The target is the bacterial 3-deoxy-D-manno-octulosonate 8-phosphate phosphatase KdsC.

Target sequence: MIKAVLLDIDGVLTNGKVIVDSQGNEFKSIDFKDIDAVFEMKRRGIKIGLLTGETTPITLFFKERFKPDFFYNGCKNKPAALAEIMEQSGISADEICYAGDGKYDIQIMKLVKYAASPANAIPEVKEISNILLERNGGDGCVWELMEKLQEKMNVH

Starting binder: MKYRARRVEVPAGATEEEVAKAFRSKGLPPLTEKDIEKYKFIYPKRKKINGKDVIVYLLIIEE

The two are predicted to dock like this:
């Protein structure tokens, strides 16, 4: 039974790319299906966490748009964030799904029962995943994740 | 299996024996070479709590 879904931002909610203008402004795109999926999971009582190593202003937009229950920016140690979430909420690792795409996701993915990766994740991440998504990051992979977790979410 | 998070706080200057006593008081394995492998994750963090320097151990252990 899933009680929390934790998501990397770049490479999961985005395609892992950033467009940068000559002034250093960053632009990222979000799939509306992923926004809908996050709010559907929240409506079903699932706690949502966003974990990112970034501290740029655009990360605050993700916080405001997705309204996560847990938000960690500047996160250099994702396993420590996991331990804090678990300690504060009482949720155990066997009730958690983490979705990641890059090398800094590997250690946290080894500590949760459900480790998910989008199709364009690096090979090492896919190798340790037990949920391999067919959609790319930023292209509806979180919506697909919600569909694959559906039978594990109903807690009534 | 269930992995659960545990938290242990000790004064920053605590001796190895004082740390072991704090873990034992919570029913947790000590951080000895022999028993440290029972933890899936160990993260000591220095913090100031109520004006005192402490080490907060964040731990994940299989219950």
């Amino acid at each position: 039974m899933i009680k929390a879904v934790l998501l990397d931002i770049d490479g999961v909610l985005t395609n892992g790319k950033v467009i940068v203008d000559s002034q250093g402004n960053e632009f990222k795109s979000i799939d509306f299906k992923d926004i809908d999926a996050v709010f559907e999971m929240k409506r079903r009582g699932i706690k949502i966490g966003l974990l990112t190593g970034e501290t740029t202003p655009i990360t605050l937009f993700f916080k405001e748009r997705f309204k996560p229950d847990f938000f960690y920016n500047g996160c250099k140690n994702k396993p420590a964030a996991l331990a804090e979430i678990m300690e504060q909420s009482g949720i155990s690792a066997d009730e958690i799904c983490y979705a990641g795409d890059g090398k800094y996701d590997i250690q946290i993915m080894k500590l949760v029962k459900y480790a998910a990766s989008p199709a364009n994740a690096i090979p090492e991440v896919k190798e340790i995943s037990n949920i391999l998504l067919e959609r790319n990051g930023g292209d509806g992979c979180v919506w697909e994740l919600m569909e694959k977790l559906q039978e594990k979410m109903n807690v009534h | 299996m269930k992995y659960r998070a545990r938290r242990v706080e000790v004064p920053a200057g605590a001796t190895e024996e004082e740390v072991a006593k704090a873990f034992r008081s919570k029913g947790l394995p000590p951080l000895t070479e022999k028993d440290i492998e029972k933890y899936k994750f160990i993260y000591p963090k220095r913090k100031k709590i109520n004006g005192k320097d402490v080490i907060v151990y964040l731990l994940i252990i299989e219950e």

All structures and outcomes here are computed predictions rather than measurements.

The binder's Lys2 rests against the target's Asp94, Tyr3 against Ala93 and Leu111, Phe41 against Pro79, Ala80 and Ala83, and Ile60 against Leu82 and Ala83. Do Lys2Arg, Tyr3Met, Phe41Met and Ile60Val together improve or worsen predicted binding?

They worsen it, and the starting design remains the running best. No reliable bound structure emerges. Losing two aromatic rings and shortening Ile60 may remove useful packing.

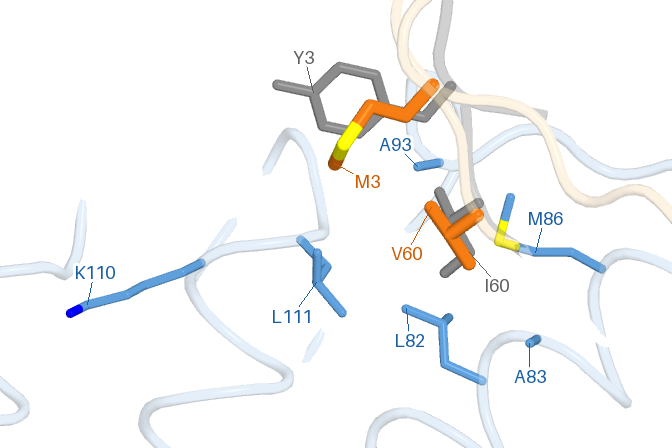
Tyr3Met and Ile60Val near the target's Leu82, Ala83, Ala93 and Leu111, with old side chains gray, new ones orange and target residues blue. Dashes in these pictures mark polar contacts in a single prediction; the discussion ignores those that don't recur across predictions.

Besides Tyr3, the binder has Ala5 against the target's Ala83, Met86 and Glu87, Lys40 grazing Leu111, and Tyr43 on Ala80. Are Tyr3Trp, Ala5Ile, Lys40Leu and Tyr43His expected to increase affinity?

No; a large decrease is expected, and the candidate cannot be placed with confidence. Isoleucine may crowd the target helix where alanine fits, though any of the substitutions could contribute.

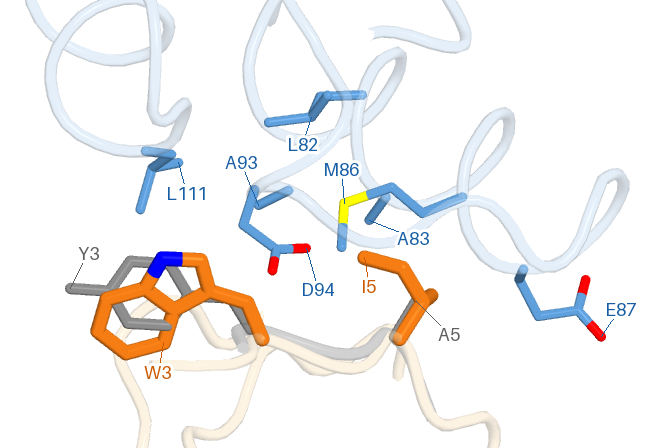
Tyr3Trp and Ala5Ile, overlaid on the earlier pose, near the target's Ala83, Met86, Glu87 and Ala93.

Tyr3, on the binder's first strand, packs against the target's Ala93 and Leu111 and shares a backbone hydrogen bond with Ala93. Does Tyr3Lys leave the target bound more firmly in the model?

Yes, far more firmly, and this becomes the running best. Lys3 keeps both interactions with Ala93, adds a hydrogen bond from its backbone to Asp94, and reaches the backbone of Leu111 with its side chain. A slender chain ending in an amine probably suits this backbone oxygen better than a bulky ring does.

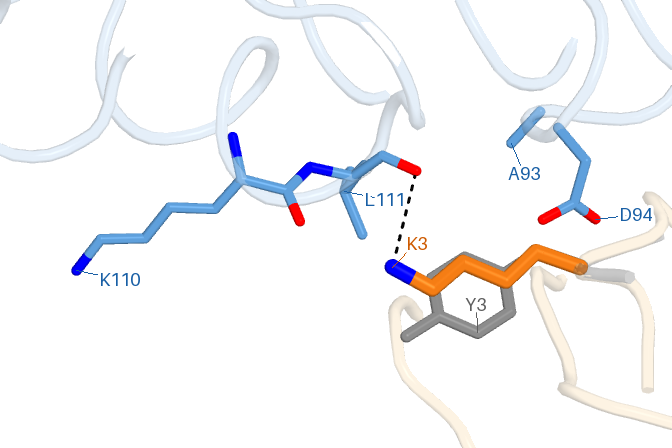
Tyr3Lys beside the target's Ala93, Asp94, Lys110 and Leu111.

The binder's Lys2 now touches the target's Ser92 and Asp94, Arg7 touches Glu87, Lys40 grazes Leu111, and Phe41 covers Pro79, Ala80, Ala83 and Leu111. Is predicted binding preserved, improved or reduced following Lys2Gln, Arg7Glu, Lys40Arg and Phe41Val?

Greatly reduced, with no dependable pose. Two positive charges disappear from beside acidic target residues, one turning negative, and valine offers less surface than phenylalanine. Both effects are plausible causes.

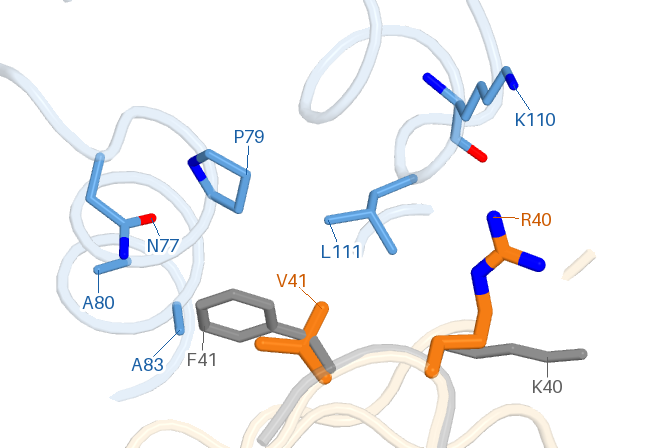
Phe41Val and Lys40Arg, overlaid on the earlier pose, near the target's Pro79, Ala80, Ala83 and Leu111.

Tyr43, on the binder's second strand, lies against the target's Ala80. Is Tyr43Lys predicted to be a gain-of-affinity substitution?

No, predicted affinity falls sharply, and the binding position becomes uncertain. A flat ring probably covers this small nonpolar residue in a way that a flexible, charged chain cannot.

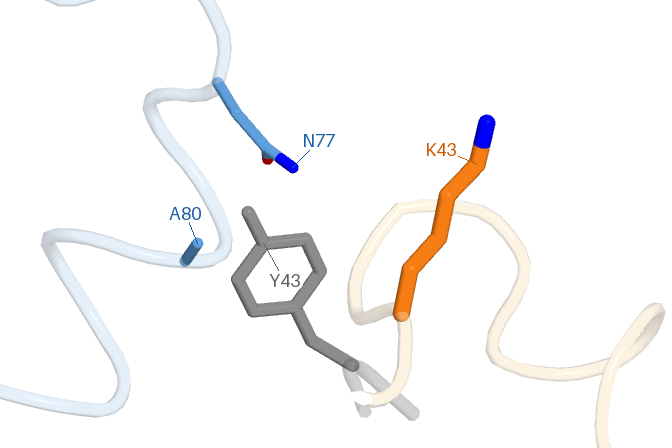
Tyr43Lys near the target's Asn77 and Ala80.

Arg4, on the binder's first strand, only brushes the target's Met86 and Ser92 in the running best. Does Arg4Leu improve or worsen predicted binding?

Neither; it looks neutral and is not kept. Leu4 settles against Ser92, while the binder's Lys2 loses its packing on Asp94. The arginine's charge appears dispensable.

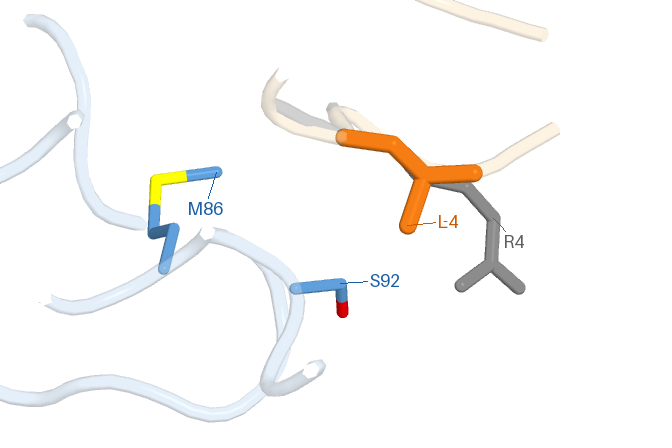
Arg4Leu beside the target's Met86 and Ser92.

The binder's Arg4 and Lys40 make only their glancing contacts, while Ser25, in its helix, and Lys45, on its second strand, have no steady target partner. Are Arg4Tyr, Ser25Glu, Lys40Leu and Lys45Arg expected to increase affinity?

Yes, an increase is expected, and all four enter the running best. Tyr4 packs against the target's Ser92, Arg45 just reaches Glu84, Leu40 grazes Leu111, and Glu25 makes no lasting contact. The binder's Leu58 gains contact with Ala83 as Phe41 loses Leu111. Extra packing and charge attraction may help, but no single substitution can be credited.

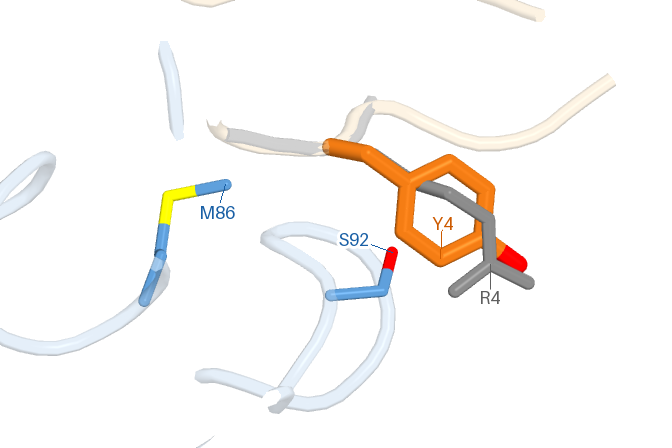
Arg4Tyr beside the target's Met86 and Ser92.

The binder's Lys3 hydrogen-bonds to the target's Ser92, Ala93, Asp94 and Leu111, Tyr43 covers Ala80, and Leu40 and Arg45 skim Leu111 and Glu84 respectively. Do Lys3Asn, Leu40Lys, Tyr43Leu and Arg45Val give a firmer modelled hold than the running best?

No, a weaker one. Asn3 bonds to Ala93 and Asp94 but misses Ser92 and Leu111. Leu43 only brushes Asn77 and Ala80, Val45 has no steady contact, and Lys40 still skims Leu111. A new salt bridge from the binder's Lys2 to Glu95 apparently cannot offset the shorter reach at positions 3 and 43.

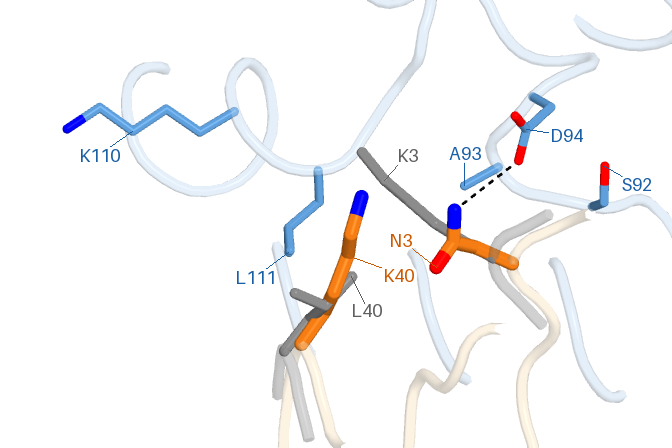
Lys3Asn and Leu40Lys near the target's Ala93, Asp94 and Leu111.

Phe41, on the binder's second strand, sits on the target's Pro79, Ala80 and Ala83. Is predicted binding preserved, improved or reduced following Phe41Tyr?

Preserved, and the running best keeps phenylalanine. Tyr41 retains the packing, touches Leu111, and hydrogen-bonds to Asn77 and the backbone of Ala80. However, the binder's Lys3 loses its bond to Leu111 and Ile60 leaves Leu82, so gains and losses may cancel.

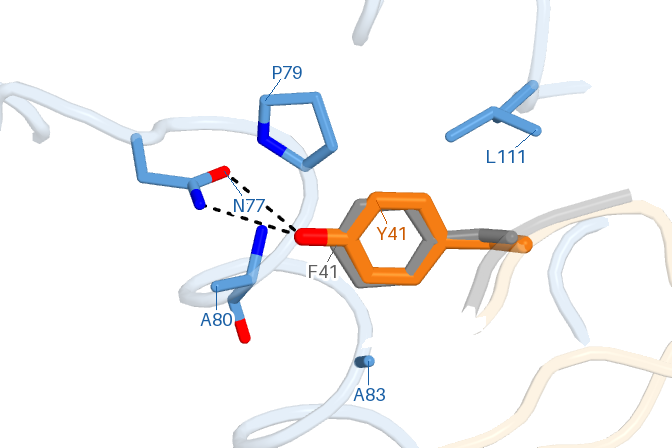
Phe41Tyr among the target's Asn77, Pro79, Ala80, Ala83 and Leu111.

The binder's Lys3 binds the target's Ser92–Asp94 loop and Leu111, Tyr4 touches Ser92, Phe41 covers Pro79, Ala80 and Ala83, and Glu37, in a loop, has no steady partner. Do Lys3Arg, Tyr4Arg, Glu37Lys and Phe41Met bring a predicted gain of affinity?

No, they bring a large predicted loss. Arg3 reaches the backbones of Lys110 and Leu111, but Arg4 merely brushes Met86, Lys37 makes no lasting contact, and Met41 packs against Pro79 alone. Losing the ring's cover over both alanines is a likely contributor.

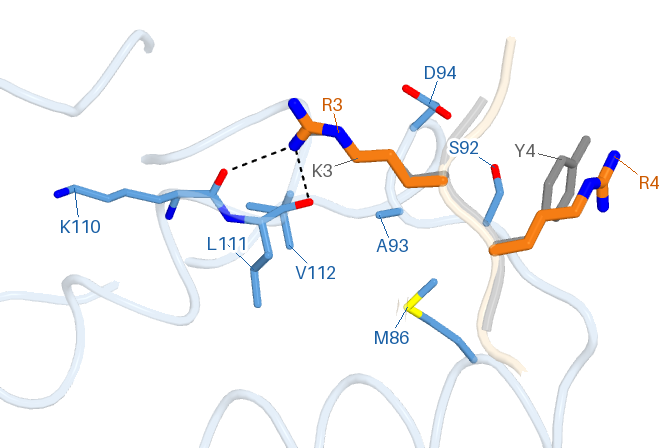
Lys3Arg and Tyr4Arg near the target's Met86, Ser92, Lys110 and Leu111.

Alongside Lys3 and Tyr4 at that same target loop, the binder has Tyr43 on Ala80 and Asp35 in a loop without steady contact. Do Lys3Tyr, Tyr4Lys, Asp35Glu and Tyr43Asn improve or worsen predicted binding?

They worsen it greatly, leaving no trustworthy pose. The candidate gives up both the amine at position 3 and the ring at position 43, each of which looks valuable from earlier single substitutions.

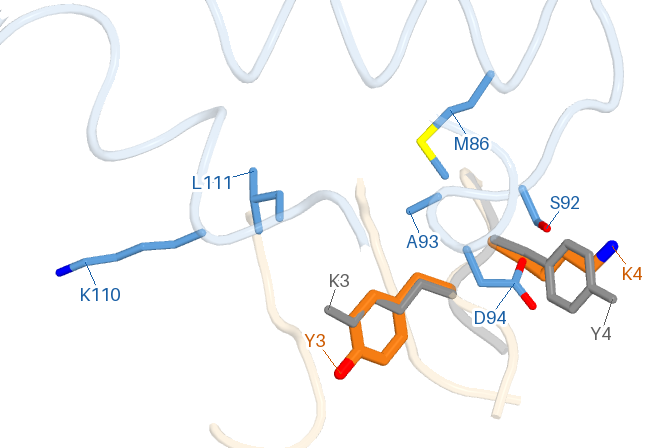
Lys3Tyr and Tyr4Lys near the target's Ser92, Ala93, Asp94 and Leu111.

Arg6, on the binder's first strand, has no steady contact with the target. Is Arg6His expected to increase affinity?

Yes, an increase is expected, and His6 joins the running best. It only just reaches the target's Glu87, while the binder's Ile60 loses its packing on Leu82. These contacts do not explain the gain.

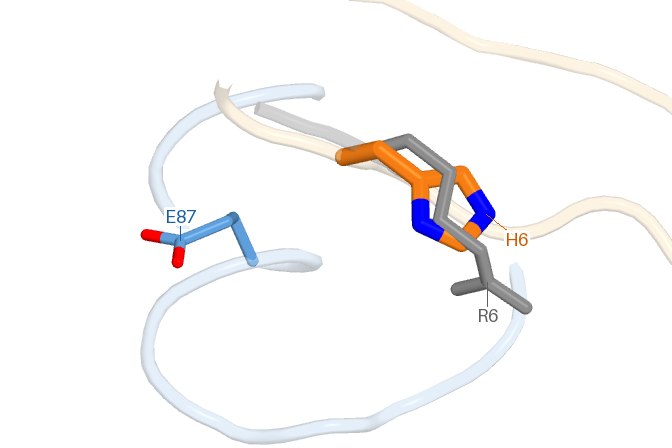
Arg6His near the target's Glu87.

The binder's Lys2 touches the target's Ser92 and Asp94, Tyr4 touches Ser92, Leu40 grazes Leu111, and Ile60, on the third strand, packs against Ala83 and Met86. Do Lys2Arg, Tyr4Met, Leu40Met and Ile60Thr leave the target bound more firmly in the model?

No, far less firmly, and the complex cannot be modelled reliably. Threonine, smaller and polar, may suit the nonpolar helix face poorly, although its effect is not isolated.

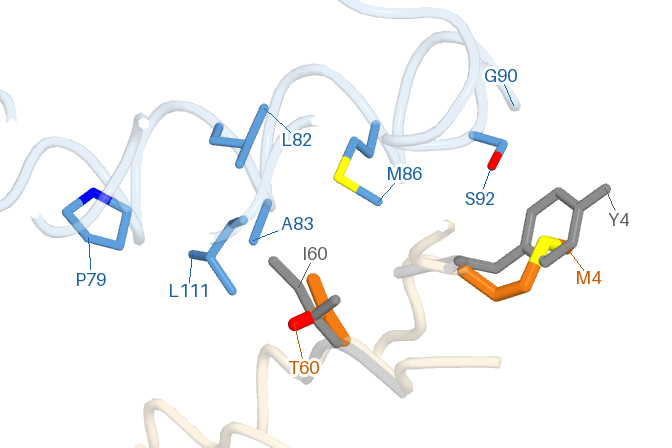
Ile60Thr and Tyr4Met, overlaid on the earlier pose, near the target's Leu82, Ala83, Met86 and Ser92.

The binder's Phe41 still covers the target's Pro79, Ala80 and Ala83. Is predicted binding preserved, improved or reduced following Phe41Thr?

Greatly reduced. Thr41 leaves that patch and only brushes Leu111. The binder's Ile60 regains Leu82, but Lys2 and Lys3 lose contacts with Ser92, and Leu58 loses Glu84. Since tyrosine is tolerated here, a broad ring seems to be what matters.

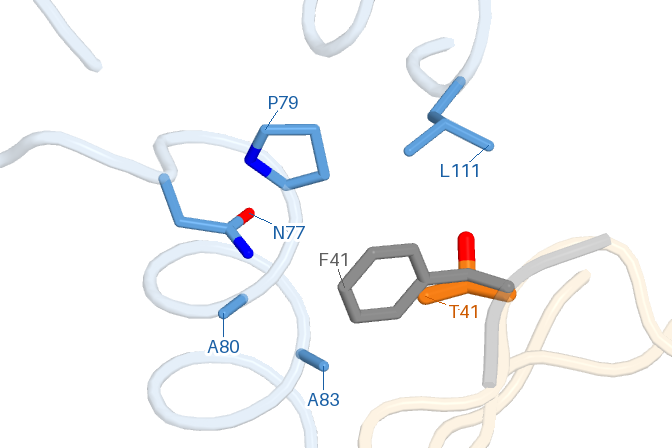
Phe41Thr near the target's Pro79, Ala80, Ala83 and Leu111.

The binder's Leu40 grazes the target's Leu111, Tyr43 covers Ala80, Leu58 meets Ala83 and Glu84, and Ile60 meets Ala83 and Met86. Do Leu40Phe, Tyr43Lys, Leu58Lys and Ile60Tyr bring a predicted gain of affinity?

No, predicted affinity drops steeply, and no convincing pose is found. Tyr43Lys is already damaging alone, and added charge or bulk against Ala83 may compound the problem.

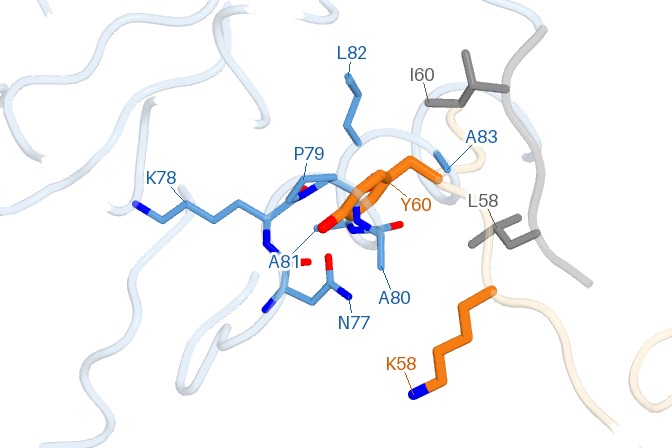
Ile60Tyr and Leu58Lys, overlaid on the earlier pose, near the target's Ala80, Leu82 and Ala83.

The binder's Lys3 bonds through its backbone to the target's Ser92, Ala93 and Asp94, and through its side chain to Leu111. Does Lys3Tyr improve or worsen predicted binding?

It worsens it greatly. Tyr3 keeps only the backbone bond with Ala93. This mirrors the earlier forward substitution and suggests that lysine both supplies its own bond and lets the strand sit closely against the loop.

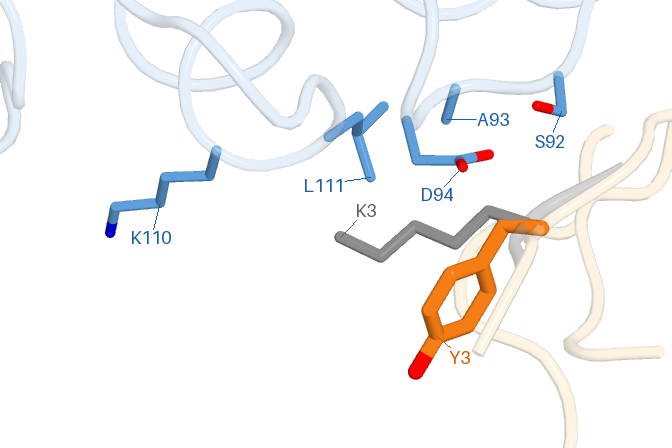
Lys3Tyr beside the target's Ser92, Ala93, Asp94 and Leu111.

The binder's Lys3 holds those same bonds, Tyr4 touches the target's Ser92, Leu40 grazes Leu111, and Glu25 has no steady partner. Are Lys3Tyr, Tyr4Arg, Glu25Ser and Leu40Lys expected to increase affinity?

No; a large decrease is expected. Tyr3 packs against Ala93 and Leu111 but hydrogen-bonds only to Ala93. Arg4 skims Met86 and Gly90, while positions 25 and 40 change little in their contacts. Losing Lys3 could by itself account for the decline.

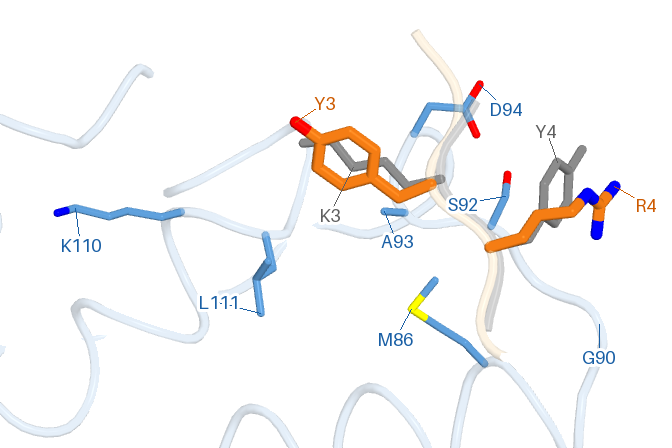
Lys3Tyr and Tyr4Arg near the target's Met86, Gly90, Ala93 and Leu111.

With His6 now in the binder, Phe41 rests on the target's Pro79, Ala80 and Ala83. Does Phe41Tyr give a firmer modelled hold than the running best?

No, about the same hold, and it is not kept. Tyr41 again retains the packing, touches Leu111 and bonds to Asn77 and Ala80, while the binder's Lys3 again loses its bond to Leu111. The trade appears even.

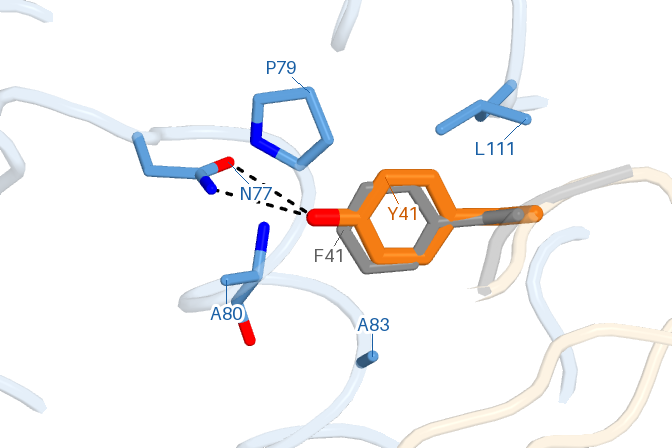
Phe41Tyr among the target's Asn77, Pro79, Ala80, Ala83 and Leu111.

The best design overall carries Tyr3Lys, Arg4Tyr, Arg6His, Ser25Glu, Lys40Leu and Lys45Arg. Its interface is modelled with confidence, and it is predicted to bind far better than the start.

Final binder: MKKYAHRVEVPAGATEEEVAKAFREKGLPPLTEKDIEKYLFIYPRRKKINGKDVIVYLLIIEE

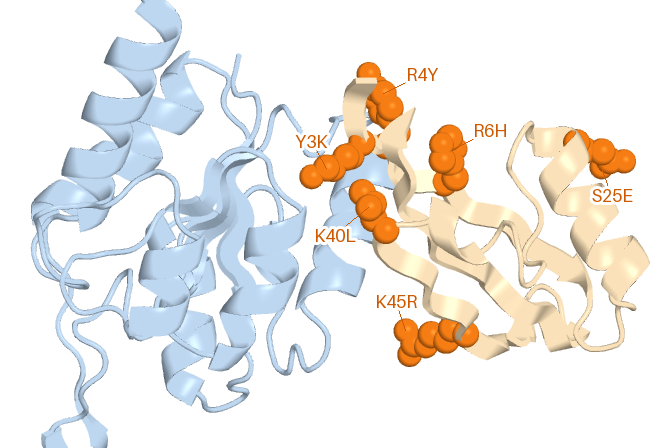
The final complex, with the target pale blue, the binder pale orange, and side chains that differ from the start as orange spheres.

The predictions favor a binder that lays one strand along the target's Ser92–Asp94 loop and covers the helix from Pro79 to Glu87 with mostly nonpolar side chains. The clearest preferences are lysine at binder position 3, reaching the backbone of the target's Leu111; phenylalanine or tyrosine at 41, over Pro79, Ala80 and Ala83; and tyrosine at 43, over Ala80. Histidine is preferred to arginine at 6, for unclear reasons, while position 4 appears more tolerant.

Less certainly, since these change only in combinations, the predictions favor keeping the binder's Ala5 small, Leu58 and Ile60 aliphatic, and Lys2 and Arg7 positive beside the target's Asp94 and Glu87. They argue against tyrosine at position 3, a small side chain at 41, lysine at 43, and counting on new hydrogen bonds that come at the cost of existing ones.